Target, carbonic anhydrase: MTTFDTLLERNKDFAAQQSATGGLMPSLSESLPAVRALIIGCADMRVDPAHVLGLKPGEAVVIRNIGGRVTPDTLYEMGLLGRIGQVAESIPGGGGEFHLIVLHHTDCGITRLAGNPDMLTRYFKISVEELPAQAILDPRVAVAADVAVFKATPALPAEWLVSGLVYDVATGLIDVVVPPAPLCPTE

Starting minibinder: SSRLERVLARAAEEIDRSGGQIVILAFRRRRLAEGVAARLARDSPDVSVSIVSAGGPDSPHSVIIAPRPGVTEDELRRAVRRAIREAFAD

In silico complex, binder last:
């Protein structure tokens, strides 16, 4: 039995369970109003946001990348998500409270790229002089920097609540580094 | 002025939410963001300050304010309030 075959067998069990409990979500337009969060998280296999936050199906939209970072590509993907909602004529969160969450973690794999600034400058689309501000060796500083990018992004809805979290892979606990606050500018 | 008082009130709310930890204040005017950051760096050596700008000239500028251990919430609030008032006066 191959790893691939095992995954497909698990999916058949999943499908049967969802059908039996009414858990399937066949319509994006009908599912979007129930979404409560957009989470930017790391691709690291230890920190799947649905697992570490106990997300219910349909509760969040999740984007995962290397380091859980807010890069130009991240912002572009978020713009596409916004356009998809416009075309679907459906508002994530149904006009209610909505959270934008940056989720970093300890022992992040991106730290192993610290010796290769060319890869990092390409990933972040910045100069080598700007690279220290990304703080790849310190997840508390890094998550605050990423929240700061969102707060400096004018296209995002001003009422969204932005926060920054760090998951500790050694304890399983989340540290709230930047508590949720509206995106609206202070000035 | 009423604009200054609105900004001061919003900054106080951000500090209250943070419990005196990392605070991120976004300003539409680059000069105001730089003025606040410069005054905090000058007057509050126990507070680390940096600026993040994500877009063009009309985009907000985020001031990241990270107090070191031992800075109380009241000390942070007073430092931030003073920095904003002085930056507005320029």
């Amino acid at each position: 039995m191959t790893t691939f075959d095992t995954l497909l067998e698990r999916n058949k069990d999943f499908a049967a369970q969802q059908s039996a409990t009414g858990g399937l979500m066949p319509s994006l337009s009908e599912s979007l109003p129930a979404v409560r969060a957009l989470i930017i998280g790391c691709a690291d296999m230890r920190v799947d946001p649905a697992h570490v936050l106990g997300l219910k199906p349909g509760e969040a939209v999740v984007i995962r990348n290397i380091g859980g970072r807010v890069t130009p590509d991240t912002l572009y993907e978020m713009g596409l998500l916004g356009r998809i909602g416009q075309v679907a004529e459906s508002i994530p969160g149904g006009g209610g409270e909505f959270h934008l969450i940056v989720l970093h973690h300890t022992d992040c794999g991106i730290t192993r790229l610290a010796g290769n600034p060319d890869m990092l400058t390409r990933y972040f689309k910045i100069s080598v002089e700007e690279l220290p501000a990304q703080a790849i060796l310190d997840p508390r500083v890094a998550v605050a920097a990423d929240v700061a990018v969102f707060k400096a992004t004018p296209a995002l809805p001003a009422e969204w609540l932005v926060s920054g979290l760090v998951y500790d892979v050694a304890t399983g606990l989340i540290d709230v580094v930047v508590p949720p606050a509206p995106l609206c500018p202070t000035e | 002025s009423s604009r200054l008082e609105r900004v001061l009130a919003r900054a106080a709310e951000e500090i209250d939410r943070s419990g005196g930890q990392i605070v991120i204040l976004a300003f539409r005017r680059r000069r105001l963001a730089e003025g606040v950051a410069a005054r905090l760096a000058r007057d509050s050596p126990d507070v680390s300050v940096s600026i993040v700008s994500a877009g063009g000239p009309d985009s907000p500028h985020s001031v990241i304010i990270a107090p070191r251990p031992g800075v109380t919430e009241d000390e942070l609030r007073r430092a931030v309030r003073r920095a904003i008032r002085e930056a507005f006066a320029d």

The site centers on an alanine-rich target helix, around Ala144 to Ala152, together with the loop that follows it and the C-terminal stretch from Val178 to Glu187. The binder lays Ile24, Val52, Ser62 and Ile64 of its sheet against the helix, while its first helix and first strand hold the target's tail. All mutations are in the 90-residue binder, and any residue numbered above 90 belongs to the target. The parent sequence is always the best design so far. The structures are computed rather than measured, so read every effect on binding as a prediction.

Problem 1. Does mutating Ala26 to Ile together with Pro60 to Val help or hurt?

Solution. It hurts predicted binding. Ile26 gives up the backbone hydrogen bond to Glu187 and the contact with Pro185, and Val60 keeps Ala152 but loses Pro154. The salt bridge from binder Glu14 to Lys151 also disappears. Either mutation could be responsible, and neither is kept.

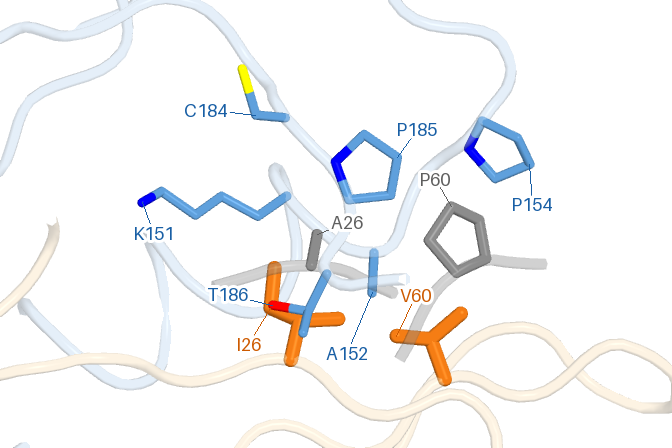
Ala26 to Ile and Pro60 to Val near Lys151, Ala152, Pro154 and Thr186, with old side chains gray, new ones orange and target residues blue. Dashes in these pictures mark polar contacts in a single prediction; the discussion ignores those that don't recur across predictions.

Problem 2. Classify binding after Ala26 to Gln plus Thr72 to Ser as increased, decreased or unchanged.

Solution. Predicted binding is about unchanged, so the parent sequence stays. Gln26 loses alanine's backbone hydrogen bonds to the tail but forms a hydrogen bond to the backbone of Lys151, which may compensate. Position 72 makes no lasting target contact with either side chain.

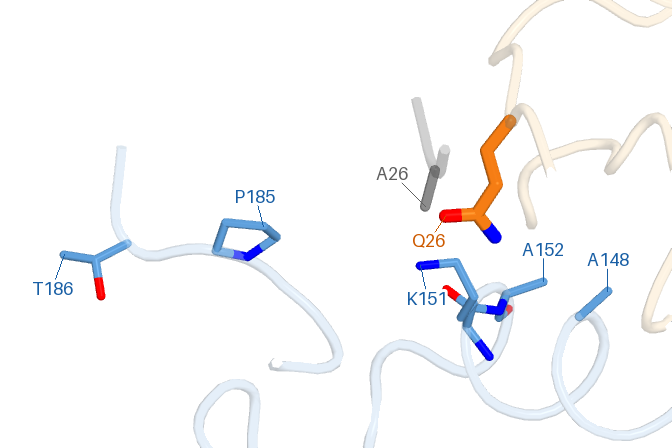
Ala26 to Gln beside target Lys151, Ala152, Pro185 and Thr186.

Problem 3. Explain whether the mutant with Arg3 to Leu and Ser62 to Ala gains or loses affinity.

Solution. It gains predicted affinity and becomes the parent sequence. Ala62 still rests on Ala148, without serine's hydrogen bonds to the backbone of Ala148 and Ala152. Binder Ile64 now reaches Ala144, and Arg10 bonds to the backbone of Cys184. A methyl group may suit this nonpolar surface better than a hydroxyl, but Leu3 could also contribute, although it has no steady contact here.

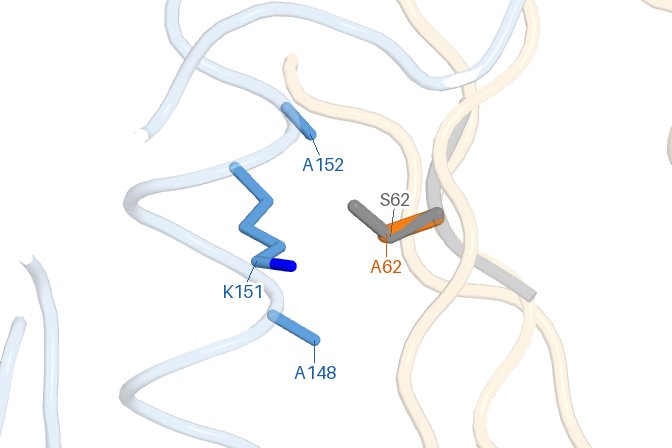
Ser62 to Ala facing target Ala148, Lys151 and Ala152.

Problem 4. Does Ile24 to Asn combined with Leu32 to Asp help or hurt?

Solution. It is predicted to hurt greatly, and the mutant cannot be placed reliably on the target. Ile24 had sat among Ala144, Val147, Ala148, Lys151 and Val178, a largely nonpolar patch ill suited to an amide. Aspartate could also destabilize the binder's second helix or repel Glu187. The effects cannot be separated, and both mutations are dropped.

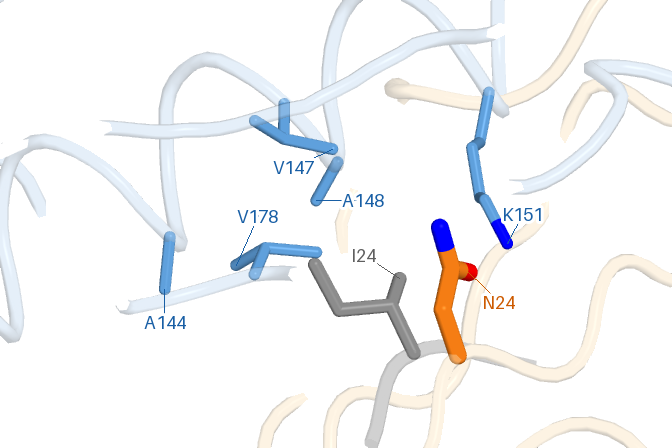
Ile24 to Asn, overlaid on the parent's pose, among target Ala144, Val147, Ala148, Lys151 and Val178.

Problem 5. Is binding increased, decreased or unchanged by Val7 to Ile plus Glu14 to Val?

Solution. Modeled binding is decreased, and the pair is discarded. Ile7 adds Thr186 to its contact with Glu187, but Val14 only grazes Ala181 and cannot form glutamate's salt bridge with Lys151. Binder Gln21 also loses its hydrogen bond to Arg140. These polar losses may outweigh the added packing.

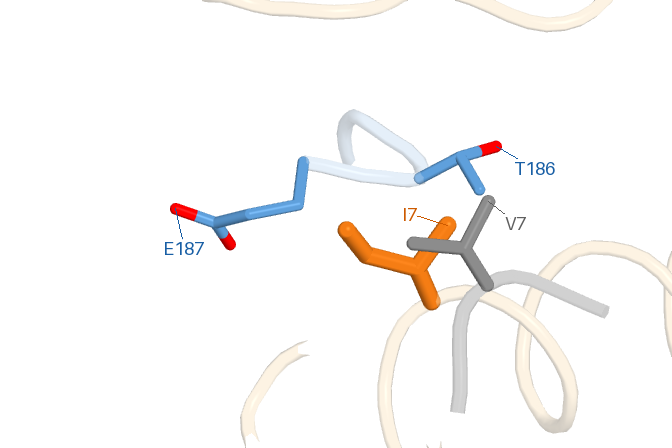
Val7 to Ile next to target Thr186 and Glu187.

Problem 6. Does the mutant with Ile22 to Arg and Ile24 to Thr gain or lose affinity?

Solution. It loses a great deal of predicted affinity, with no trustworthy bound arrangement, and is set aside. Both isoleucines had touched Ala144. Threonine offers less nonpolar surface, and arginine brings positive charge near Arg140, so either could be the cause.

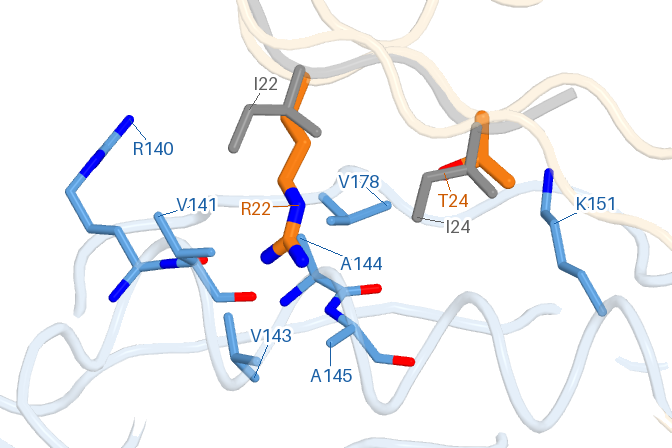
Ile22 to Arg and Ile24 to Thr, overlaid on the parent's pose, near target Arg140, Ala144, Lys151 and Val178.

Problem 7. Does Pro60 to Gly help or hurt?

Solution. It helps predicted binding and is carried forward. Proline lay against Ala152 and Pro154, whereas glycine forms a main-chain hydrogen bond with Ala152. Binder Ser59 also bonds to that residue's backbone, and Ala54 meets Thr153. Glycine has the amide hydrogen and flexibility that proline lacks, which probably lets the loop fit the end of the target helix.

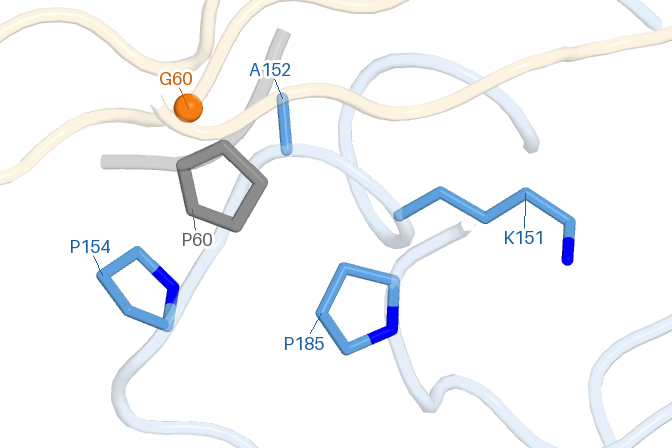
Pro60 to Gly near target Lys151, Ala152 and Pro154.

Problem 8. Classify the effect of Ala54 to Gly on binding.

Solution. Predicted binding is increased, and Gly54 joins the parent sequence. Alanine pressed on Thr153, while glycine only brushes Val149, Ala152 and Thr153. The backbone of neighboring Gly55 now hydrogen bonds to Thr153, though Ser59 loses its bond to Ala152. Removing the methyl group seems to give the loop's backbone a better approach.

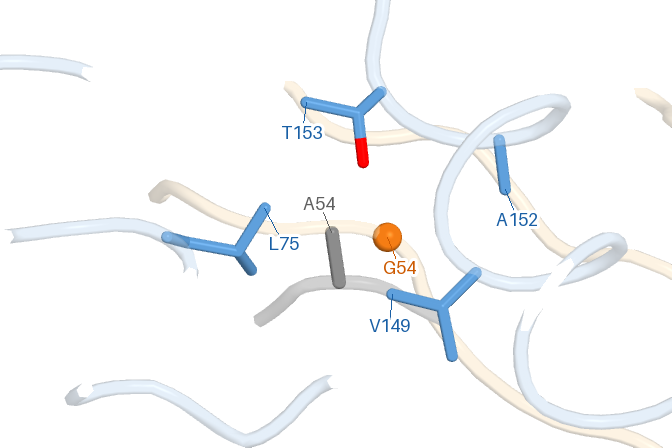
Ala54 to Gly beside the target's Leu75, Val149, Ala152 and Thr153.

Problem 9. Explain whether the Leu25 to Val mutant gains or loses affinity.

Solution. Its predicted affinity falls sharply, so leucine stays. Leu25 only skimmed Thr186, and valine has no stable target contact. Yet the binder shifts, with Arg10 leaving Thr186 and Ile22 leaving Arg140 and Val141. Leucine's own contact hardly explains so large a loss; it may instead support the binder's fold.

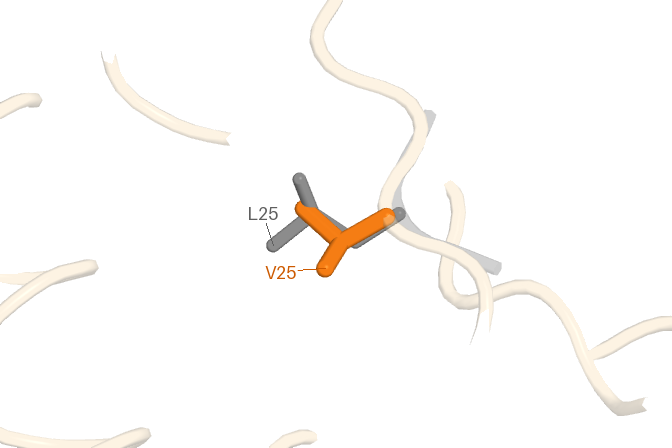
Leu25 to Val, with the parent overlaid on the mutant's pose and no target residue near enough to draw.

Problem 10. Does Ile24 to Val help or hurt?

Solution. It hurts computed binding and is not kept. Valine retains Ala148 and Lys151, even gaining a backbone hydrogen bond to the latter, but no longer reaches Ala144, Val147 or Val178. The patch apparently needs isoleucine's extra carbon to be filled.

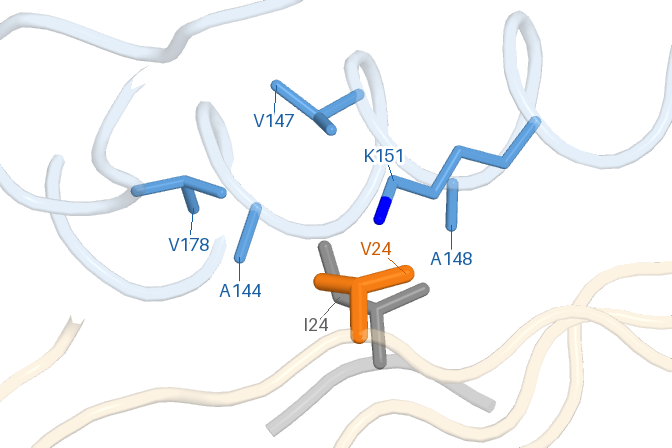
Ile24 to Val among target Ala144, Val147, Ala148, Lys151 and Val178.

Problem 11. Is binding increased, decreased or unchanged by Ala26 to Lys?

Solution. Predicted binding is decreased, so alanine remains. Lysine touches Lys151 and Ala152 and bonds to the backbone of Cys184, but the main-chain pairing with Thr186 and Glu187 is gone. The glutamine mutant lost that pairing at no evident cost, so the added problem may be positive charge beside Lys151.

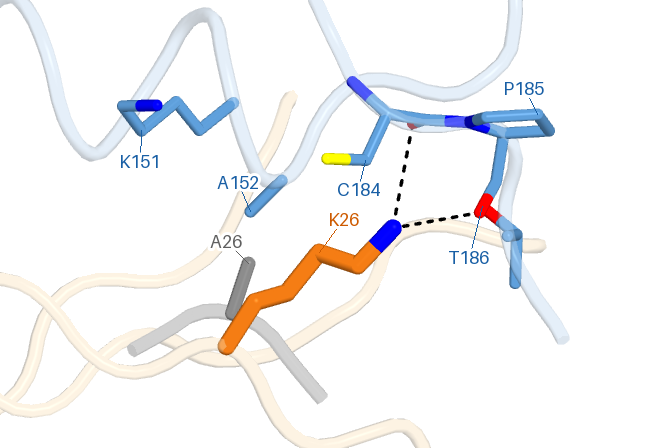
Ala26 to Lys near target Lys151, Ala152, Cys184 and Thr186.

Problem 12. Does the Ile22 to Phe mutant gain or lose affinity relative to the parent sequence?

Solution. Neither; predicted affinity is roughly conserved, and isoleucine stays. The ring keeps Arg140, Val141 and Ala144 and adds Val177, while binder Ile24 loses Ala144 and Arg17 loses Pro179. The gains and losses plausibly cancel.

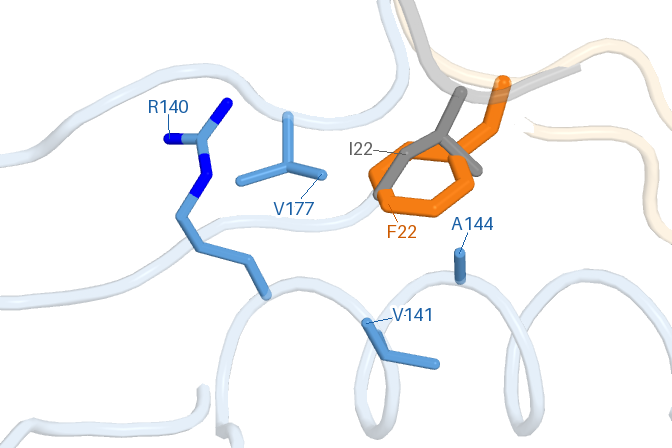
Ile22 to Phe against target Arg140, Val141, Ala144 and Val177.

Problem 13. Does Gly60 to Pro help or hurt?

Solution. It is predicted to hurt severely, and glycine is retained. Proline recovers its packing against Ala152 and Pro154 but forfeits the main-chain hydrogen bond to Ala152, and Gly55 loses its bond to Thr153. That second bond appeared with Gly54, suggesting that the benefit at position 54 depends on glycine at 60.

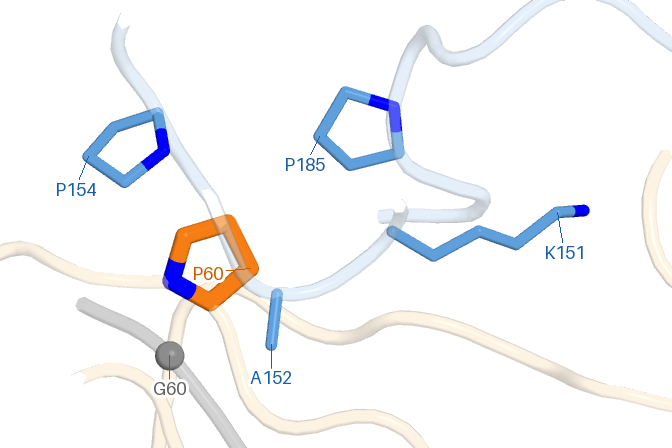
Gly60 to Pro near target Lys151, Ala152 and Pro154.

Problem 14. Classify the effect of Ile24 to Met on binding.

Solution. Modeled binding is decreased, and the parent sequence stands. Methionine touches the same target residues as isoleucine, and only the contact of binder Arg17 with Pro179 is lost, so the contacts explain little. A flexible, unbranched chain may fit the patch less snugly.

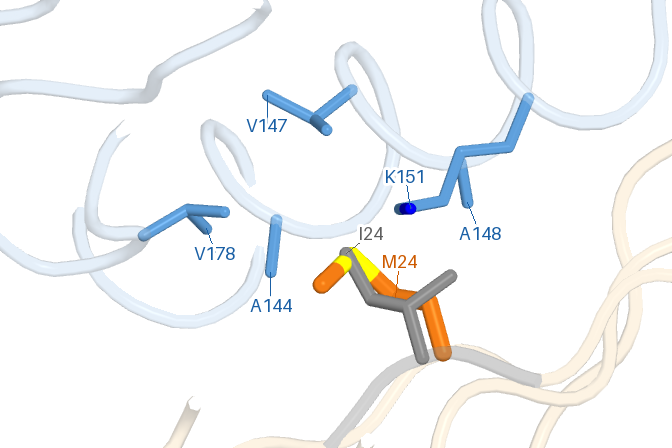
Ile24 to Met among target Ala144, Val147, Ala148, Lys151 and Val178.

Problem 15. Explain whether the Ile22 to Met mutant gains or loses affinity.

Solution. It loses predicted affinity and is dropped. Methionine holds Ala144 but releases Arg140 and Val141, and neighboring Gln21 loses its hydrogen bond to Arg140. Isoleucine and phenylalanine both cover that part of the helix, so shape seems to matter as well as hydrophobicity.

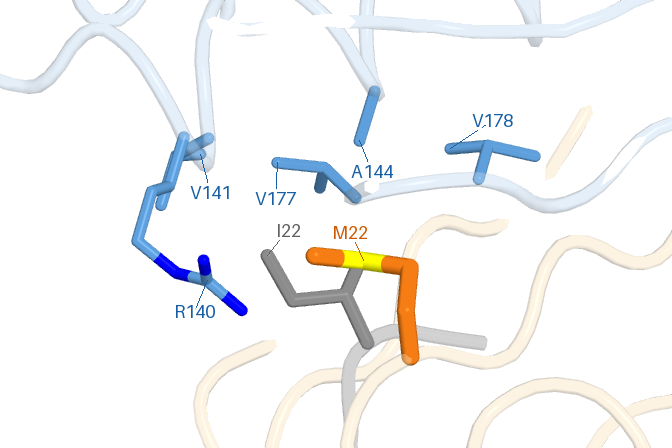
Ile22 to Met beside target Arg140, Val141, Ala144 and Val177.

Problem 16. Does Leu3 to His together with Ile64 to Ser help or hurt?

Solution. It hurts predicted binding, and neither mutation is kept. Leu3 lies against Glu187 in the parent sequence, but histidine scarcely reaches it. Ser64 abandons Ala145 and Ala148 for a faint touch on Ala144. Lost nonpolar cover on the helix is a likely cause, though His3 may share the blame.

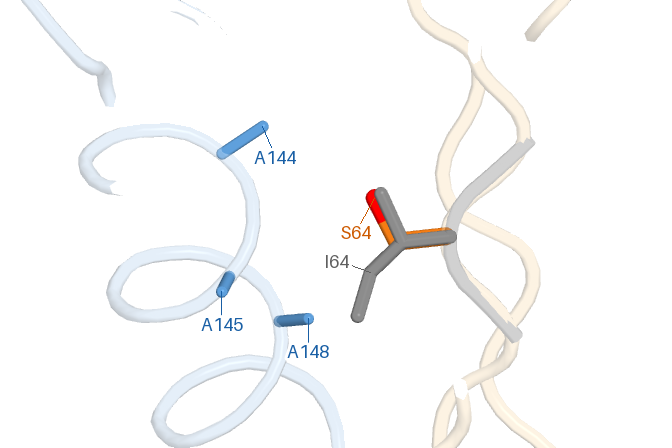
Ile64 to Ser facing target Ala144, Ala145 and Ala148.

The best design overall carries Arg3 to Leu, Ala54 to Gly, Pro60 to Gly and Ser62 to Ala. Its interface is modeled with confidence, and it is predicted to bind far better than the starting design.

Final sequence: SSLLERVLARAAEEIDRSGGQIVILAFRRRRLAEGVAARLARDSPDVSVSIVSGGGPDSGHAVIIAPRPGVTEDELRRAVRRAIREAFAD

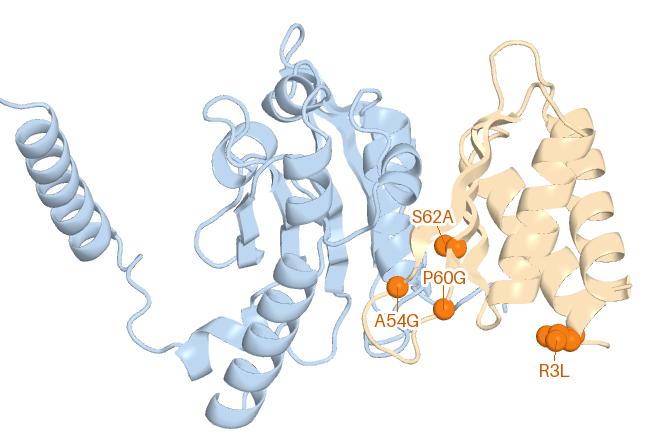
The whole final complex, with the target pale blue, the binder pale orange and side chains that differ from the start as orange spheres.

Against this target, the predictions favor a closely fitted nonpolar face over the helix. Binder Ile24 is central: valine and methionine both fall short, and both double mutants with a polar residue there fare much worse. Around it, the favored residues are isoleucine or phenylalanine at 22 and, on the evidence of paired mutations only, alanine at 62 and isoleucine at 64. At the end of the helix, the models prefer glycine at 54 and 60, with the loop's backbone hydrogen bonded to Ala152 and Thr153.

Along the target's tail, binder Ala26 provides main-chain pairing, and glutamine appears tolerable in its place. Leu25 is worth preserving despite its minimal contact. The predictions argue against proline at 60, valine at 25, lysine at 26, methionine at 22, and polar side chains over the nonpolar patch.